Researcher: The target is dethiobiotin synthetase from Cyanobacteriota: MDYKTACEFAIAQGLPTGENPDAFLLRLQAGEPPVPGQVTSLLLALSIIAEQSQEQQLLERHLVCALHRLAMESRQAFVQHKQSGLIWPPLLDQDLTRIAIAVGKIFAPQQAIALRPGQ

The starting nanobody, numbered sequentially along its chain, is: EVQLVESGGRLVRTGGSLRLSCAASGFTGLFVFIGWFRQAPGKEREVVAAIDLQQGDTWHADSVKGRFTISRDNAKNTVYLQMNSLKPEDTAVYYCAALADDLGRRTFDLYWGQGTQVTVSS

Co-folded model of the target and the binder:
């Protein structure tokens, strides 16, 4: 998964067009747990975006919208269904926090030095 | 200090098999996932497989589904990539990488190994 593919994946999960009923945001909004491997793939994509956007001044508008929805609307869906009695997978709460932190790193990159291949 | 060490890369023939290993050490936090990445000459680095270390869920890129399998040793901090039906386009430097979660500091950092060369001859 390169930067372009990671961005396309994040957009597909947070800004679905209705052709992907298994999109992360749609599943949580419907009260369904993520599919196996979905959270792993999403965190991986967000990590790639965060690492490779450190030097960028601009982010694509659809990406920004998807990232906002993944951080905010997924948490809202989680809270709403939990208050209605739904039992979520035990680690989903923590994974949503990880997603939100990863999105925050994309929007407000720090000058922290990250390890790179060959360094 | 987090350290990731890859091993197992070598020259193999088309149709052959190879298993890569990634040994993780020196961490005091929680690894969220370990993934295998590859970079062919003149191409961008891409992820080929990843494993969630908390739930055991796996992900594989479409280009390697059915041929590559990521796994972990439950008794060791080691993650494997079993590579079957190898093709010349699988030639690349393979890196393992781990997403480490330092819950006390709320940092999410991606740590990289040094890489291991896989070459698939015709």
């Amino acid at each position: 998964m390169d930067y372009k593919t990671a961005c396309e994946f994040a957009i597909a999960q947070g800004l679905p067009t209705g052709e992907n009923p298994d999109a992360f945001l749609l599943r949580l909004q419907a009260g369904e747990p993520p599919v196996p491997g979905q959270v792993t793939s999403l965190l991986l994509a967000l990590s790639i975006i965060a690492e490779q956007s450190q030097e960028q001044q601009l982010l694509e508008r659809h990406l920004v919208c998807a990232l906002h929805r993944l951080a905010m609307e997924s948490r809202q869906a989680f809270v709403q269904h939990k208050q209605s009695g739904l039992i979520w997978p035990p680690l989903l709460d923590q994974d949503l926090t990880r997603i939100a932190i990863a999105v925050g790193k994309i929007f407000a990159p720090q000058q922290a030095i990250a390890l790179r291949p060959g360094q | 200090e987090v350290q990731l060490v890859e091993s197992g890369g070598r020259l193999v023939r088309t149709g052959g098999s190879l298993r890569l290993s990634c040994a993780a050490s020196g961490f005091t936090g929680l690894f969220v996932f370990i993934g295998w990445f590859r970079q062919a000459p003149g191409k961008e680095r891409e992820v080929v497989a990843a494993i969630d270390l908390q739930q055991g869920d796996t992900w594989h890129a479409d280009s390697v589904k059915g041929r590559f399998t990521i796994s972990r040793d439950n008794a060791k901090n080691t993650v494997y990539l079993q590579m079957n039906s190898l093709k010349p386009e699988d030639t690349a430097v393979y890196y393992c990488a781990a997403l480490a979660d330092d819950l006390g500091r709320r940092t999410f950092d991606l740590y990289w190994g040094q890489g291991t060369q896989v070459t698939v001859s015709s």

Modeller: All structures and binding changes here are computed predictions, not experimental observations.

Researcher: In the binder's CDR3, F108 lies against target R98 and I101, and its backbone hydrogen-bonds to target K105. What does F108S do?

Modeller: It is computed to be favorable and is carried forward. Serine keeps the backbone bond and the contact with target I101 but leaves R98, suggesting that the ring is dispensable.

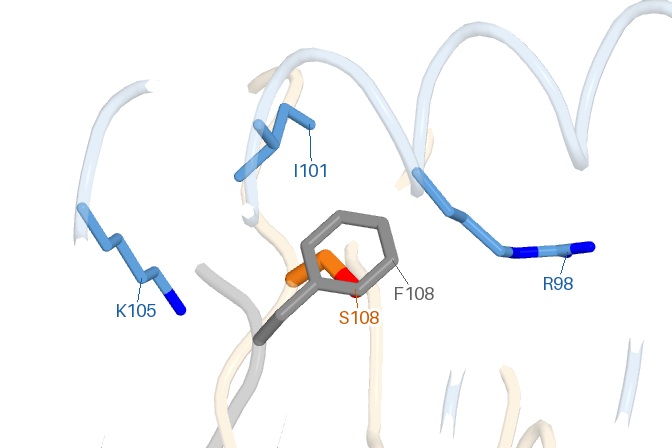
F108S is shown with target R98, I101 and K105, with the old side chain gray, the new one orange and target residues blue. These views use one predicted model apiece and draw its polar contacts as dashes; the text follows the consensus of the predictions, so the two can differ.

Researcher: Binder F31, in CDR1, has no consistent contact with the target. What about F31N?

Modeller: That is a large predicted loss, so F31 stays. The variant has no reliable placement on the target, which the contacts don't explain.

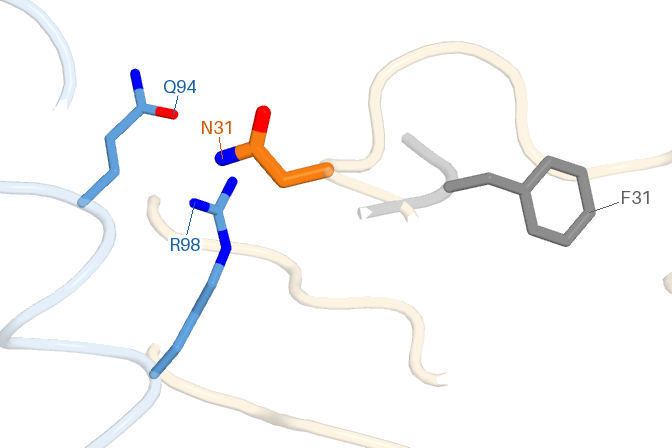
F31N is overlaid on the earlier design's pose, with target Q94 and R98.

Researcher: CDR3's D101 forms a salt bridge with target R98. How does D101I fare?

Modeller: It brings a large predicted gain and is kept. The new isoleucine rests against target R98 and the target's own I101, so this patch probably suits a nonpolar group better than a charge. Binder L99, L103 and R106 gain contacts with target S47, T97 and I101 respectively, while binder F37 leaves target I48 and binder Q54 leaves target L91.

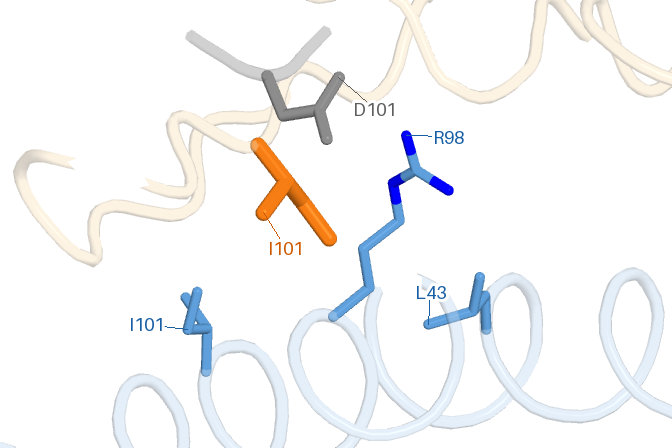
D101I is shown with target L43, R98 and I101.

Researcher: And if that isoleucine, touching target R98 and I101, becomes leucine in I101L?

Modeller: The mutation is computed to be strongly unfavorable, so isoleucine remains. Leucine touches the same residues, so the difference may lie in how the side chain branches.

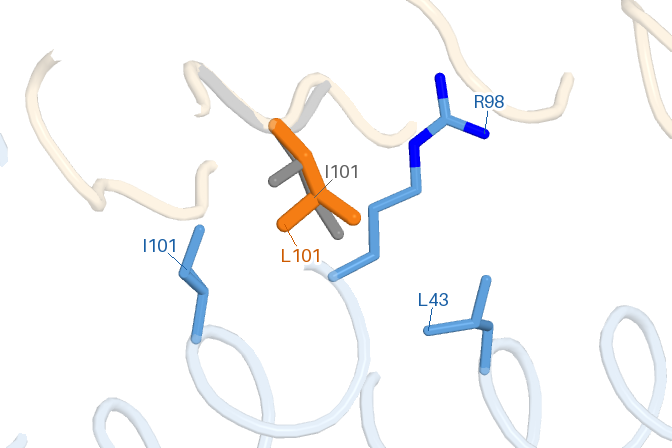
I101L appears beside target L43, R98 and I101.

Researcher: Next door, binder D102 only grazes target I101. What does D102I give?

Modeller: A large predicted loss, with no dependable binding arrangement. The aspartate may be better suited to solvent exposure or to supporting the loop's shape.

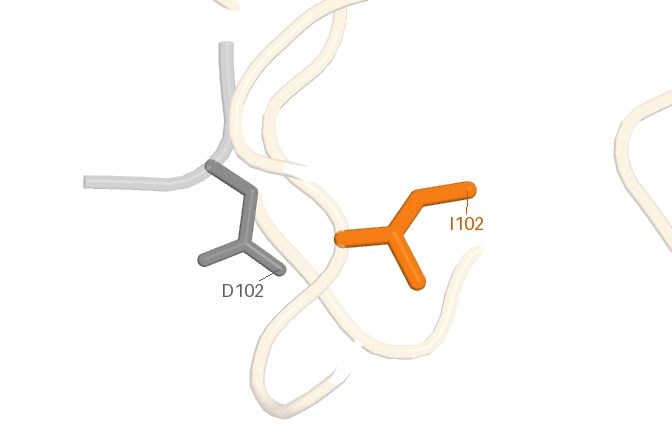
D102I is overlaid on the earlier design's pose, with no target residue near enough to draw.

Researcher: Binder S108 now touches target K105 and hydrogen-bonds to it through the backbone. What about S108P?

Modeller: It is computed to be strongly unfavorable, and serine stays. No convincing complex emerges. Proline restricts the backbone and lacks an amide hydrogen, either of which could disrupt that bond.

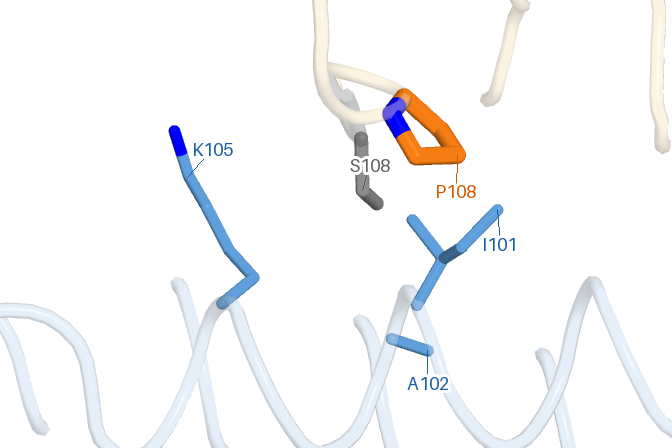
S108P is overlaid on the earlier design's pose, with target I101, A102 and K105.

Researcher: CDR3's L103 sits against target Q94 and T97. How does L103Q compare?

Modeller: It is computed to be about neutral, so leucine is retained. Glutamine touches target T97 and I101, apparently an even trade.

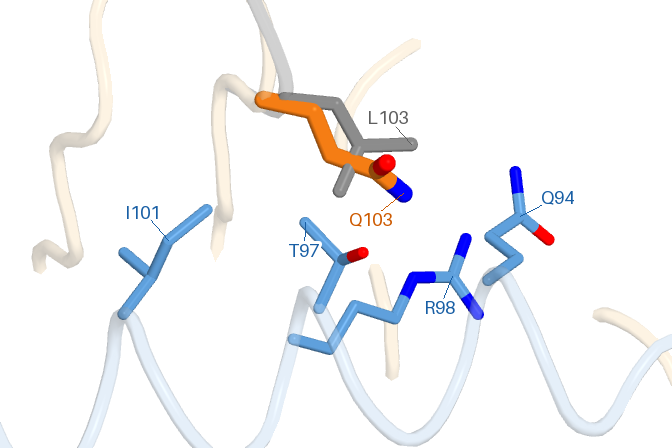
L103Q is shown with target Q94, T97, R98 and I101.

Researcher: In CDR1, F33 contacts target L43 and L44. What happens with F33W?

Modeller: The predicted loss is large, and the binder's placement becomes uncertain. Tryptophan is probably too bulky for the space against this helix.

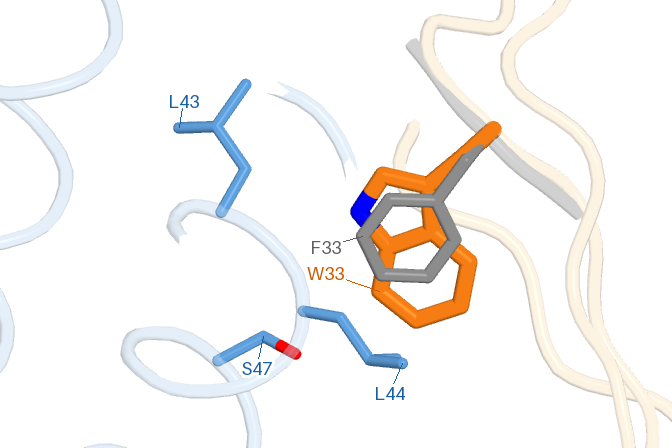
F33W is overlaid on the earlier design's pose, with target L43, L44 and S47.

Researcher: CDR3's L110 leans on target E51. What does L110N do?

Modeller: It is computed to be strongly unfavorable, with no clear docking position. Although glutamate is charged, its side-chain carbons may pack better against leucine than against a small polar amide.

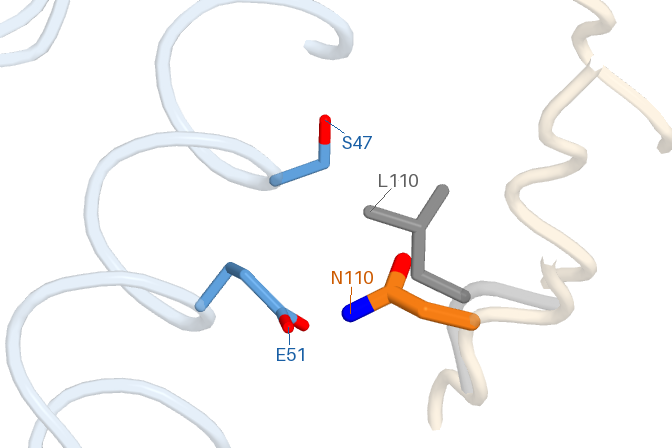
L110N is overlaid on the earlier design's pose, with target S47 and E51.

Researcher: And L110P, replacing the same leucine beside target E51?

Modeller: Another large predicted loss, again without a reliable complex, so leucine stays. Being nonpolar seems insufficient, since proline has less reach and may distort the backbone.

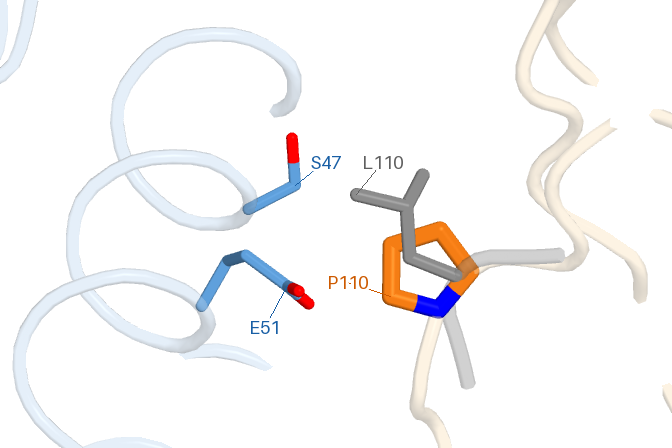
L110P is overlaid on the earlier design's pose, with target S47 and E51.

Researcher: In CDR2, Q54 now hydrogen-bonds to target R98. What about Q54F?

Modeller: This variant is computed to be strongly unfavorable and cannot be placed with confidence. Phenylalanine has no counterpart to glutamine's hydrogen-bonding oxygen, and its ring may also crowd the site.

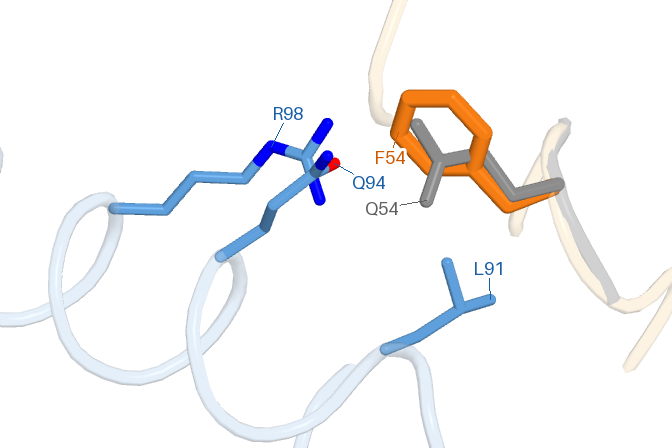
Q54F is overlaid on the earlier design's pose, with target L91, Q94 and R98.

Researcher: Back at binder L103, which touches target Q94 and T97, how does L103N fare?

Modeller: It is a predicted loss, so leucine remains. Asparagine contacts target T97 and I101, as glutamine does. Since glutamine is tolerated, shorter reach is a likelier cause than polarity.

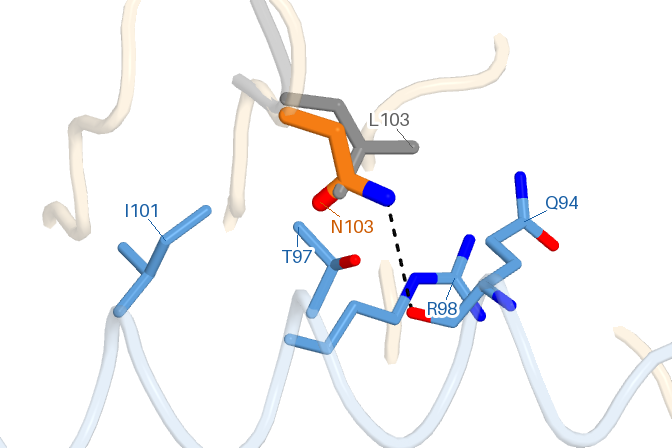
L103N appears with target Q94, T97, R98 and I101.

Researcher: What does F33V do in place of the binder's ring against target L43 and L44?

Modeller: It gives a predicted gain and joins F108S and D101I in the best design so far. Valine touches target T40, binder F31 now reaches target L43 and R98, and binder F37 regains target I48. Binder V32 and A50 lose target R98 and L44 respectively, and binder V47 loses its backbone bond to target M1. Taken with F33W, this suggests that a smaller side chain lets CDR1 settle better.

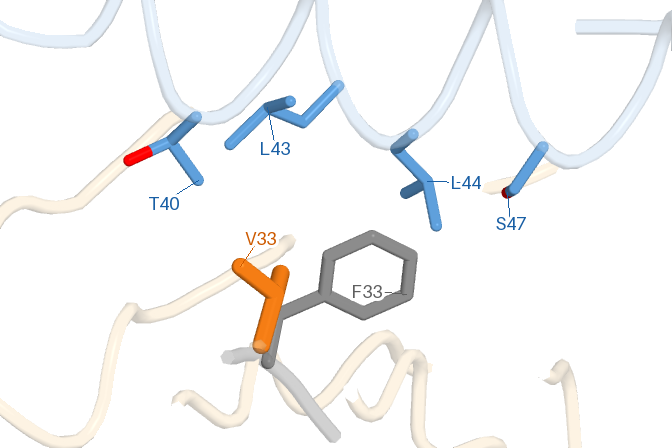
F33V is shown with target T40, L43, L44 and S47.

Researcher: CDR2's D52 makes only glancing contact with target T40. What about D52F?

Modeller: That is a large predicted loss, and aspartate stays. The binder docks differently, with the phenylalanine against target H68 and F107, perhaps because the ring doesn't fit the original interface.

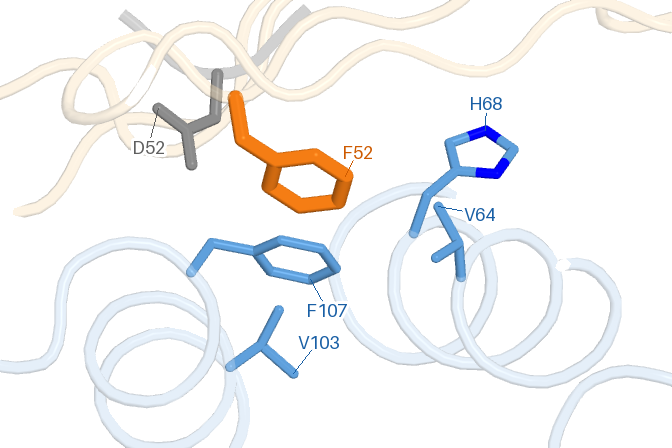
D52F is shown with the old binder overlaid on the new pose, beside target V64, H68, V103 and F107.

Researcher: Also in CDR2, Q55 rests on target L91. How does Q55M compare?

Modeller: It is computed to be unfavorable, so glutamine is kept. Methionine still touches target L91, but contacts shift elsewhere. Binder V32 regains target R98, and binder V47 and W59 pick up interactions with target M1. Meanwhile, binder F31 leaves target L43 and R98, and binder D57 loses a hydrogen bond to target T40. Those losses may outweigh the additions.

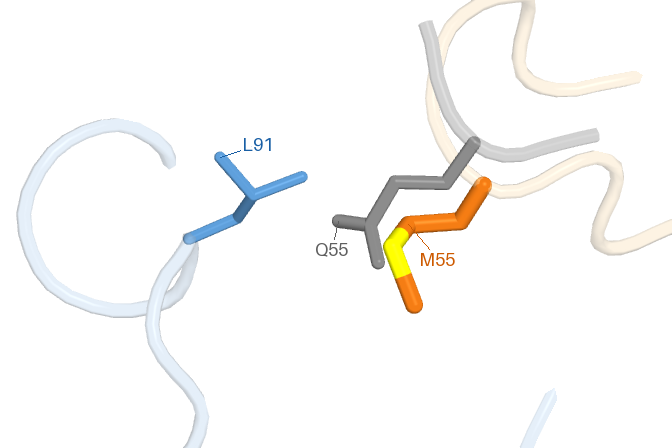
Q55M appears beside target L91.

Researcher: In the best design so far, F31 lies against target L43 and R98. What does F31N do here?

Modeller: Here it is computed to be favorable and is kept. Asparagine hydrogen-bonds to target Q94 and R98 and also packs against that arginine. Binder D52 gains a salt bridge to target R98, and binder Q55 a hydrogen bond to target D95. Binder V33 leaves target T40, and binder Q54 leaves target L91 and R98. The same mutation is a large predicted loss before D101I and F33V, so those changes may position residue 31 to use its amide, though neither can be credited alone.

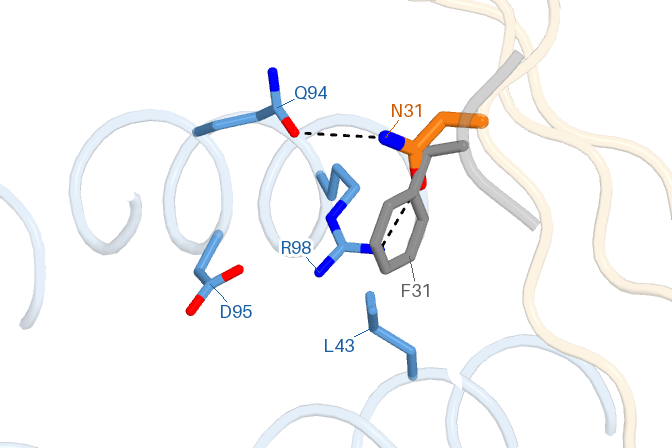
F31N is shown with target L43, Q94, D95 and R98.

Researcher: Which design is best overall?

Modeller: The one combining F31N, F33V, D101I and F108S, a large predicted gain over the start with a confidently modelled interface: EVQLVESGGRLVRTGGSLRLSCAASGFTGLNVVIGWFRQAPGKEREVVAAIDLQQGDTWHADSVKGRFTISRDNAKNTVYLQMNSLKPEDTAVYYCAALAIDLGRRTSDLYWGQGTQVTVSS

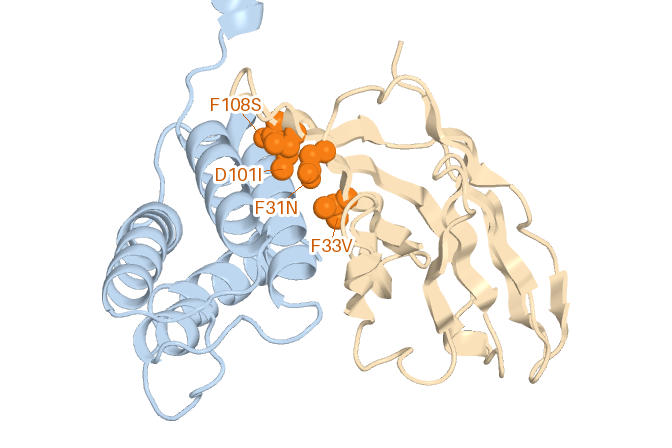
The whole final complex is shown with the target pale blue, the binder pale orange and side chains that differ from the start as orange spheres.

Researcher: What does this target want from a binder?

Modeller: The predictions favor nonpolar packing beside a polar network on the target's helices. Binder position 101 prefers isoleucine to aspartate or leucine against target R98 and I101. Binder N31, D52 and Q55 supply polar partners for target Q94, D95 and R98, though N31 is favored only with the other mutations present. Valine suits binder position 33 beside target L44, and position 103 accepts leucine or glutamine.

Further along, binder S108 and D109 hold target K105 through a backbone bond and a salt bridge, while binder L99, L110 and W112 cover target L43, S47 and E51. Binder F37, R45, V47, D57 and W59 extend the modelled interface, although no variant tests them.

The predictions disfavor aromatic bulk at binder positions 33, 52 and 54, proline at 108 or 110, asparagine at 103 or 110, and the nonpolar replacements Q55M and D102I.